Target, a PilZ domain-containing protein from Methylorubrum: MRGPEIGHAAEGHSAAPVWEPMMEGAGTTSRASAVMLPGRILLPQGEECTCRFLSSGDDDLRAVIERDVAVGSRVVCHVDGLGVVDATVNRVSSDGLRLSLQGSPNRKARLAMRLAWHRARLNGQADRRGADRVTPLDPVVEVALADGTNVSARIADLSATGAALEMAVPPPMGAPLTVGRRRAHVVRRTDAGVAIRFVLSLRPEDVTADIRL

Starting minibinder, 72 residues: SPTREEEIEDILEILDELHETAPIAWVVAILRFLPRRGAPEILEEVERMGLDPEEFLREFKRELREELRRSR

This is the structural model for those sequences.
């Protein structure tokens, strides 16, 4: 049994940022739960973008957006659940912009506490999964990934709020995906695949072994 | 989620720090970027009156401090 504790960057006048999440692999089986929060970022040239933000249980925050900004650039984010974040870009990759938090030690401590709170809440939900979980009789489901490809996955277990999926090539932390007809996003990497959370929870009466997503 | 008071405190600290370390144009861009309730009218009025960016920043911080005082 894995004790959980607790987890992943362009221009012009385009209406929406292109989201292209790629996890930098650590090559570990660590079970850190990633916090994913929606928000907005103000880039150095004044461009505002909607994006998702990841924190994988350490001391960084990553904006999931692909943009060509210089390392060291100043940004400001408004992140649901965290508030306003002043930061500098310390790494630019296809996985997004890795951010170093700026500000007084007290402000950084408050942000860290809010992240820890979200992580603890996510872990508490995971701990309750077994009480409300089913294993579908027909566990094979089609998954549409963010890049448009479709893959088969196996539902290991399922609740009204999420599922554990077994799949050969797990998508990165925070990636949106469609599981059957249900929109979801990755909230945790597992040894066999990913744990996902549904955007809209299933009705409890629909969570039976007969379910088809 | 942060409380309203926590959000205001964070914004005030960021603005105070940036006032000393960043170009005023960046600070103004942040002021337009931040989420608001009730403050846009004040910012629009200050801008319409042609006040300089330093007054702009001062008035916004004053309004946030007033809101913090009222909400505790």
């Amino acid at each position: 049994m894995r004790g959980p504790e607790i987890g992943h960057a362009a221009e012009g006048h385009s209406a929406a940022p292109v989201w292209e999440p790629m996890m930098e692999g650590a090559g570990t089986t660590s079970r850190a739960s990633a916090v994913m929060l929606p928000g907005r970022i103000l880039l150095p040239q004044g461009e505002e973008c909607t994006c998702r933000f990841l924190s994988s249980g350490d001391d960084d925050l990553r904006a999931v957006i692909e943009r060509d900004v210089a390392v060291g650039s100043r940004v400001v984010c408004h992140v649901d659940g965290l508030g306003v974040v002043d930061a500098t870009v310390n790494r630019v990759s296809s996985d997004g912009l890795r951010l170093s938090l700026q500000g007084s030690p007290n402000r950084k401590a408050r942000l860290a506490m809010r992240l820890a709170w979200h992580r603890a809440r996510l872990n508490g939900q995971a701990d309750r999964r077994g009480a409300d979980r089913v294993t579908p009789l027909d566990p094979v489901v089609e998954v549409a990934l963010a890049d448009g490809t479709n893959v088969s996955a196996r539902i290991a277990d399922l609740s009204a709020t999420g599922a554990a999926l077994e799949m050969a090539v797990p998508p990165p932390m925070g990636a949106p995906l469609t599981v059957g007809r249900r929109r979801a996003h990755v909230v945790r990497r597992t040894d066999a695949g990913v744990a996902i959370r549904f955007v809209l929870s299933l009705r409890p009466e629909d969570v039976t072994a007969d379910i088809r997503l | 989620s942060p409380t309203r008071e926590e959000e205001i405190e964070d914004i005030l600290e960021i603005l105070d720090e940036l006032h000393e370390t960043a170009p005023i144009a960046w600070v103004v861009a942040i002021l337009r970027f931040l989420p608001r309730r009730g403050a846009p009218e004040i910012l629009e009025e200050v801008e319409r009156m042609g006040l300089d960016p330093e007054e702009f920043l001062r008035e916004f911080k004053r309004e946030l401090r007033e809101e913090l005082r009222r909400s505790r």

The site spans a set of target strands, bearing Leu42, Val76, His78 and Val84, and a helical stretch bearing Arg107, Arg110 and Arg114. Binder helix 1 faces the arginines and Val84, while helix 2 lies across the strands. All structures and binding effects here come from computation, not experiment.

The first mutant is G38V, at a helix 2 glycine with no lasting target contact. With G38V, the binder may well bind more avidly than the start, the prediction suggests. Val38 only grazes target His78, but binder Glu7 and Arg37 take over from Phe33 and Pro35 at that histidine, and binder Leu34 reaches target Val76. The benefit probably comes from this resettling. G38V becomes the reference, the best design so far, on which the next mutant is built.

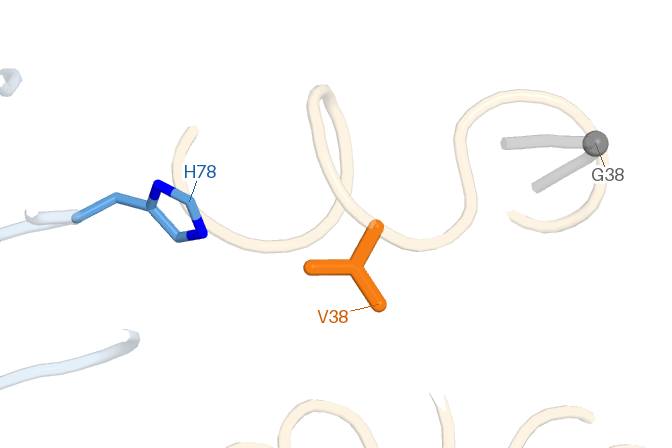
G38V beside target His78, with the old residue in gray, the new in orange and the target's in blue. In every panel, a dashed line is a polar contact in that particular model; only those that persist from model to model count as bonds in the text.

F33P replaces the helix 2 ring that rests on target Arg40, Ile41, Leu42, Glu48, Val76 and Cys77. Where F33P is made, predicted affinity falls steeply. No reliable bound arrangement emerges; proline likely both vacates the patch and distorts the helix. Phe33 stays.

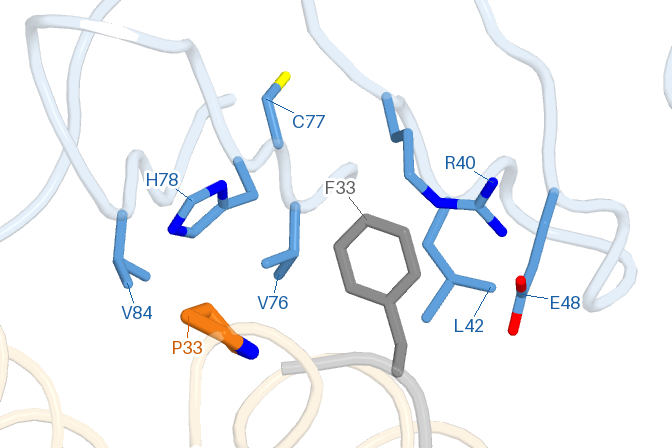
F33P overlaid on the earlier pose, near target Arg40, Leu42, Glu48 and Val76.

I30V trims a methyl group from a helix 2 residue lying against target Val76. In the model, I30V renders the binder far more potent at binding. Val30 still meets Val76, and binder Thr21 gains a hydrogen bond to target Arg74. A smaller hydrophobic side chain may let the helix seat better. The reference is now I30V/G38V.

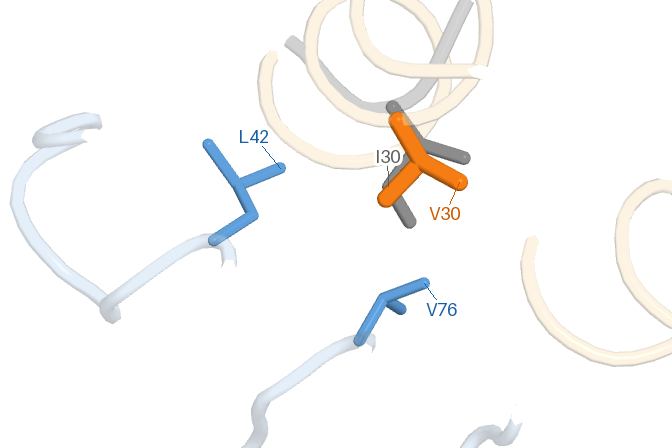
I30V with target Leu42 and Val76.

F33H changes the ring at Phe33, which in this reference also touches target His78 and makes a backbone hydrogen bond to target Arg40. With F33H, the binder is expected to bind far less avidly. His33 hydrogen-bonds to target Glu48 but gives up Val76, Cys77, His78 and the backbone bond. The polar contact apparently cannot repay the lost packing, and the reference stands.

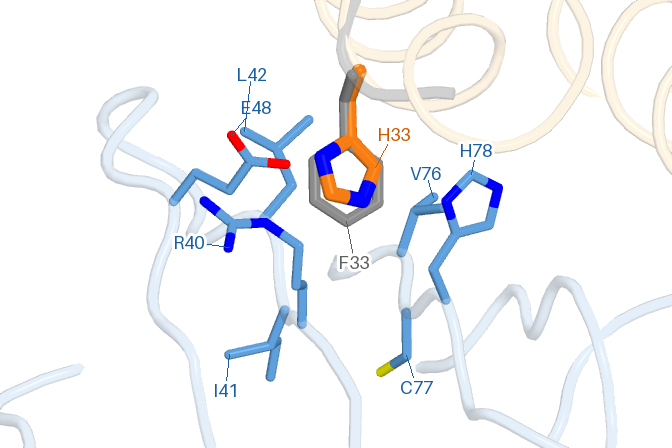
F33H among target Arg40, Leu42, Glu48, Val76 and His78.

D10A removes a helix 1 carboxylate that leans on target Arg107 and forms salt bridges with Arg110 and Arg114. Computed binding deteriorates versus the reference. Ala10 merely brushes target Val84, so lost charge pairing is the likely cost. Asp10 is kept.

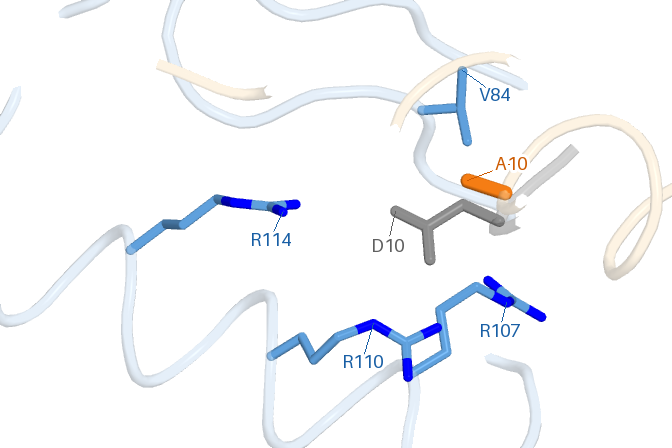
D10A with target Val84, Arg107, Arg110 and Arg114.

A22D puts an acid in the loop between the binder's helices, where alanine skims target Arg74. Where A22D is made, modelled affinity is roughly preserved. Asp22 forms a salt bridge with Arg74 while binder Thr21 loses its hydrogen bond to it, so the two effects may cancel. The replacement is not carried forward.

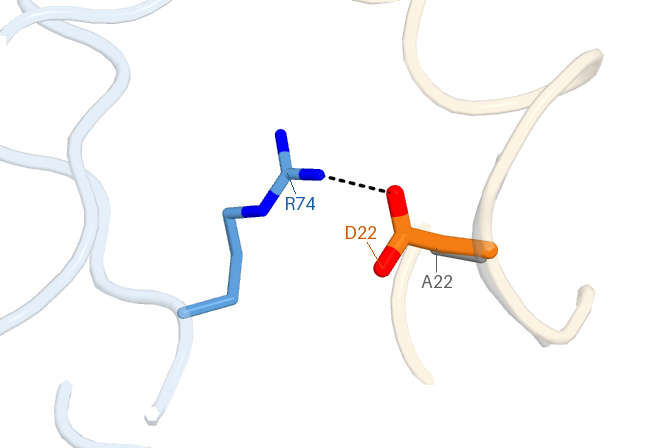
A22D beside target Arg74.

E13F places an aromatic ring on helix 1, where glutamate pairs with target Arg107 and Arg110. E13F is predicted to render the binder much less potent at binding. Phe13 lies against target Ser104 and Arg107, and that arginine switches its salt bridge from binder Glu17 to Asp10. Nonpolar bulk seems a poor substitute for charge on this basic surface. Glu13 remains.

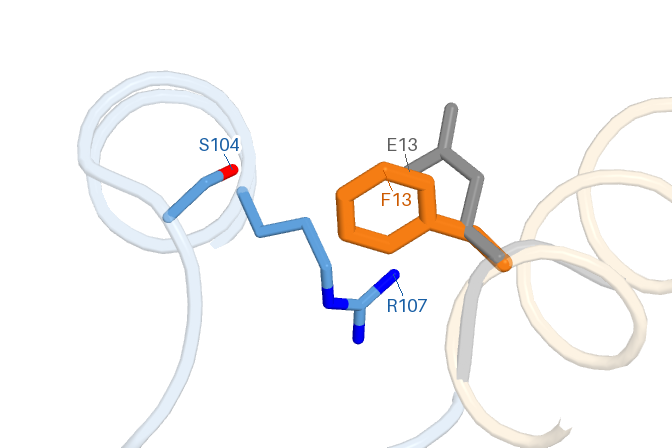
E13F with target Ser104 and Arg107.

V30M lengthens the helix 2 side chain that sits on target Val76. With V30M, the modelled binder binds far less avidly. Met30 touches target Leu42 as well as Val76, while binder Trp26 leaves target Leu43 and hydrogen-bonds to the backbone of Pro44. Since valine outperforms both isoleucine and methionine, room here is probably limited. Val30 stays.

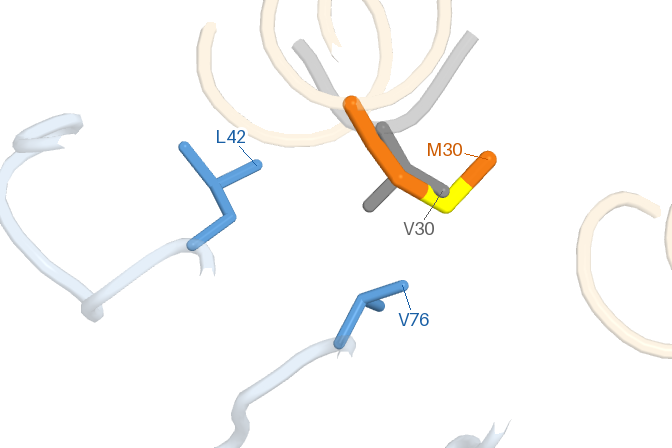
V30M against target Leu42 and Val76.

F33L substitutes an aliphatic side chain for the ring spanning the target strands from Arg40 to His78. Predicted binding deteriorates sharply against the reference. Leu33 retains the backbone hydrogen bond and most neighbors but misses target Ile41 and His78; binder Glu13 adds contacts with target Ser104 and Arg107. Hydrophobicity alone appears insufficient without the broad, flat phenyl ring. The mutant is set aside.

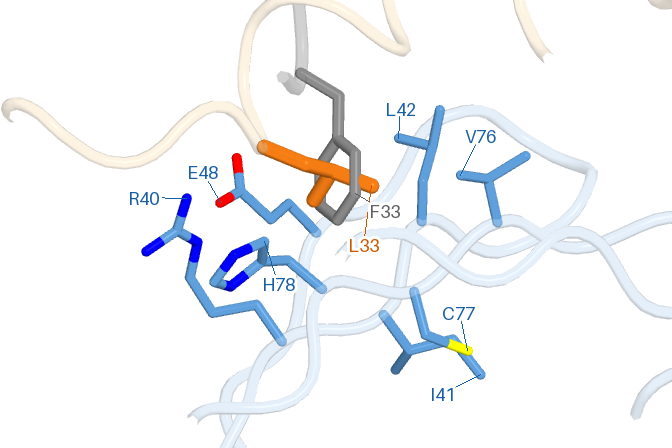
F33L among target Arg40, Ile41, Leu42, Val76 and His78.

E6M replaces a helix 1 glutamate that, in this reference, only just reaches target Arg114. Where E6M is made, computed affinity drops a long way, and the binder cannot be placed with confidence. So light a contact does not explain the loss, though the position may need a polar side chain. Glu6 is retained.

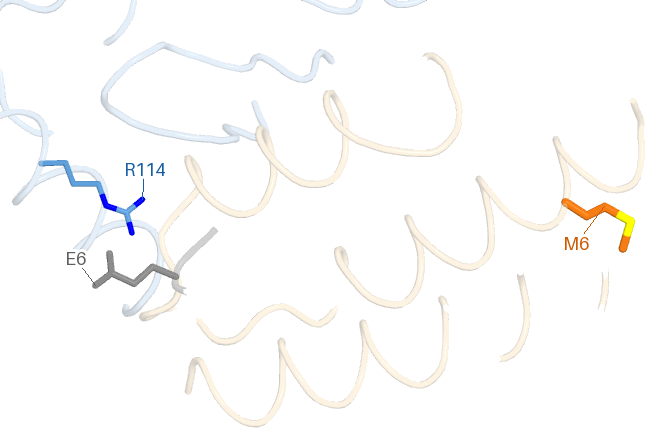
E6M overlaid on the earlier pose, beside target Arg114.

D10E adds a methylene to the helix 1 acid lying among target Arg107, Arg110 and Arg114. By prediction, D10E leaves the binder about as potent at binding as before. Glu10 no longer rests on Arg107 but keeps the salt bridges to the other arginines. Taken with D10A, this suggests that charge matters more than length. The reference keeps Asp10.

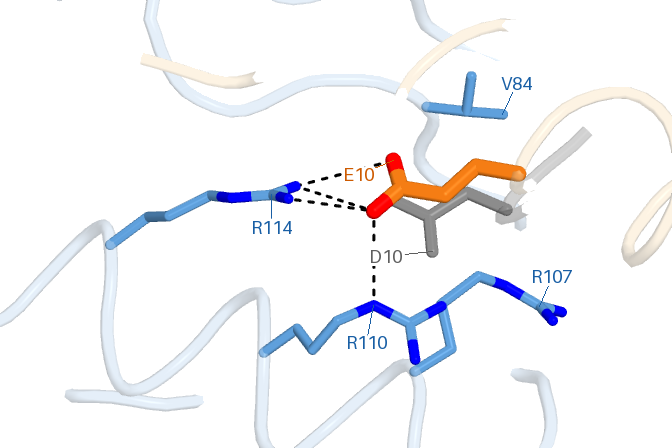
D10E with target Val84, Arg107, Arg110 and Arg114.

P2V alters the binder's N-terminal loop, where proline nestles against target Leu82 and Arg114. With P2V, the binder is expected to bind much as before. Val2 meets the same partners, although binder Asp10 slips off target Arg107. Either compact nonpolar residue seems to serve, and Pro2 stays.

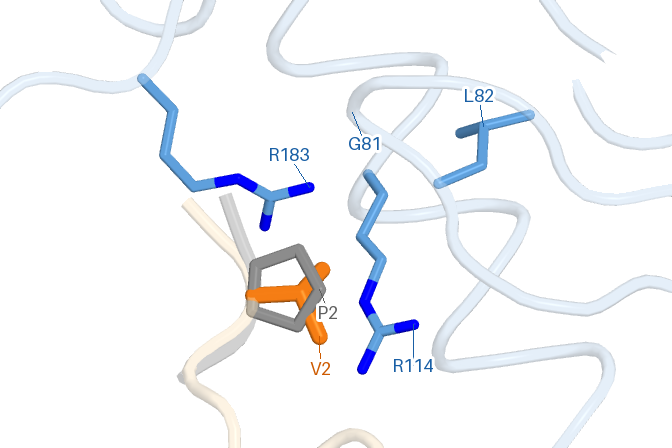
P2V near target Gly81, Leu82, Arg114 and Arg183.

R37L exchanges a helix 2 arginine, in glancing contact with target His78, for leucine. Modelled binding deteriorates severely versus the reference. There is no trustworthy pose to inspect, and the slight original contact leaves the cause unclear. Arg37 is kept.

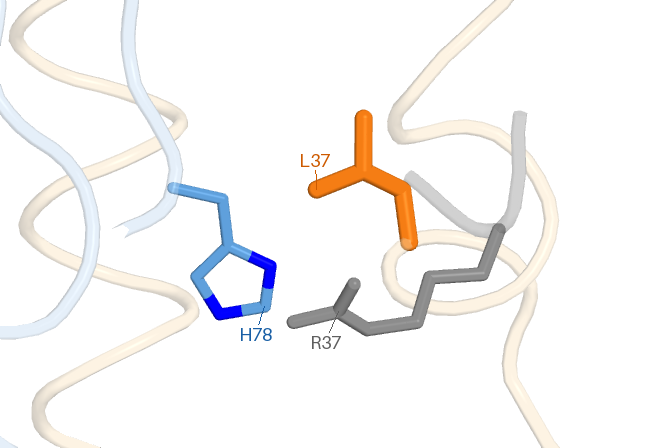
R37L beside target His78.

F33A cuts the ring covering target Leu42, Val76 and their neighbors down to a methyl group. Where F33A is made, predicted affinity plunges, and no dependable complex is found. Alanine suits helices, so the loss points to the missing ring itself, in line with the other replacements here. The reference is unchanged.

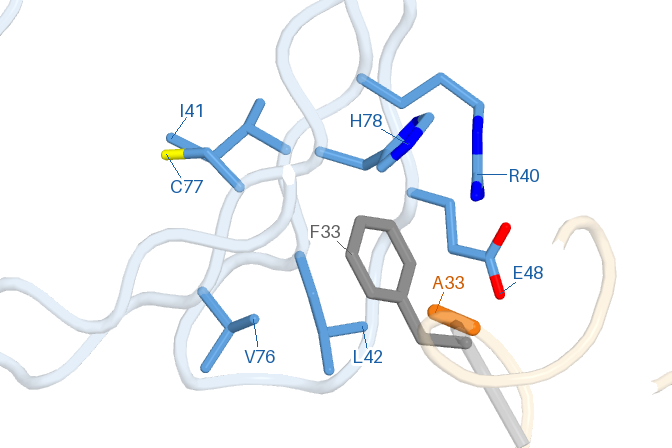
F33A overlaid on the earlier pose, among target Arg40, Leu42, Glu48, Val76 and His78.

P35G removes a proline within helix 2 that touches target His78. In the computation, P35G renders the binder more potent at binding. Gly35 has no persistent target partner, but binder Val30 now reaches target Leu42 and binder Arg37 meets target Arg40. The hydrogen bonds from binder Thr21 and the Phe33 backbone are lost. Removing proline's constraint may let the helix settle more comfortably. The reference becomes I30V/P35G/G38V.

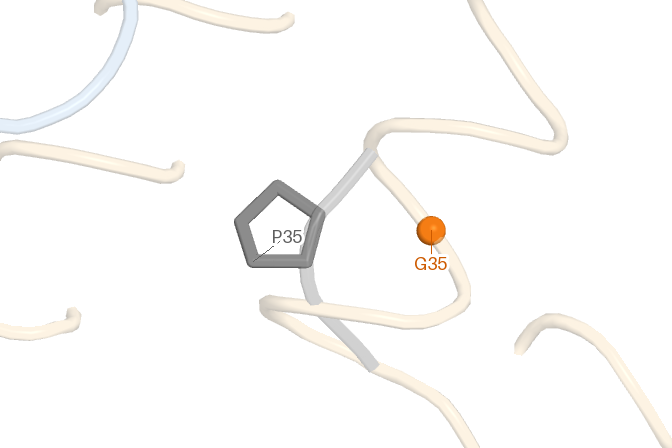
P35G, with no target residue near enough to be drawn.

E6Q neutralizes the helix 1 glutamate, which now forms a salt bridge with target Arg114. With E6Q, the binder is predicted to bind about as avidly as before. Gln6 only brushes Arg114, so the bridge seems dispensable; set beside E6M, polarity may count for more than charge. The replacement is not adopted.

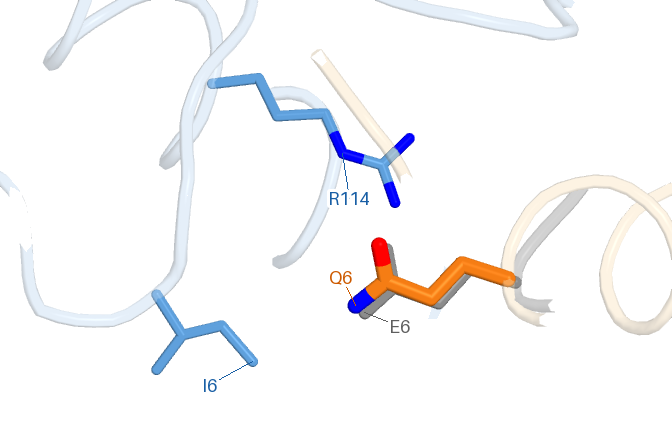
E6Q with target Ile6 and Arg114.

The best design overall is I30V/P35G/G38V, predicted to bind far better than the start: SPTREEEIEDILEILDELHETAPIAWVVAVLRFLGRRVAPEILEEVERMGLDPEEFLREFKRELREELRRSR

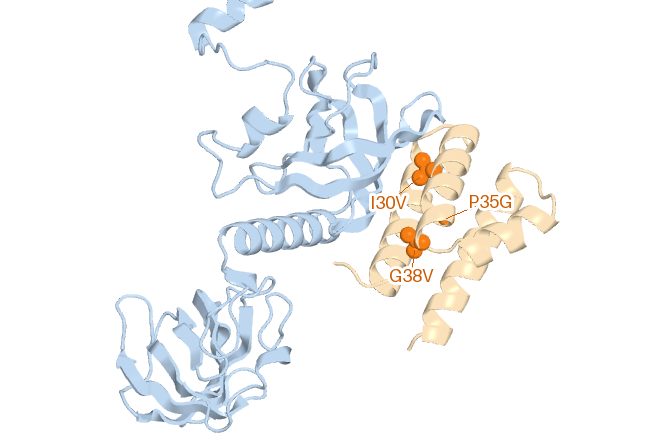
The final complex, with the target in pale blue, the binder in pale orange and side chains that differ from the start as orange spheres.

Against the target's strands, the predictions favor a closely fitted hydrophobic face on binder helix 2. Position 33 wants phenylalanine, with histidine, leucine, alanine and proline all faring far worse. Position 30 prefers valine to the larger residues tried, over target Leu42 and Val76. Binder Trp26 and Leu34 extend this face but are untested. Glycine is favored over proline at 35, and valine over glycine at 38, probably through how the helix sits, and arginine is much preferred to leucine at 37.

Against the target's arginines, the predictions favor an acidic, polar face on binder helix 1: aspartate or glutamate at 10, glutamate at 13, and glutamate or glutamine at 6. The loop replacements at 2 and 22 make little difference. What the predictions discourage is nonpolar replacement of these helix 1 acids, extra bulk at 30 and loss of the phenyl ring at 33.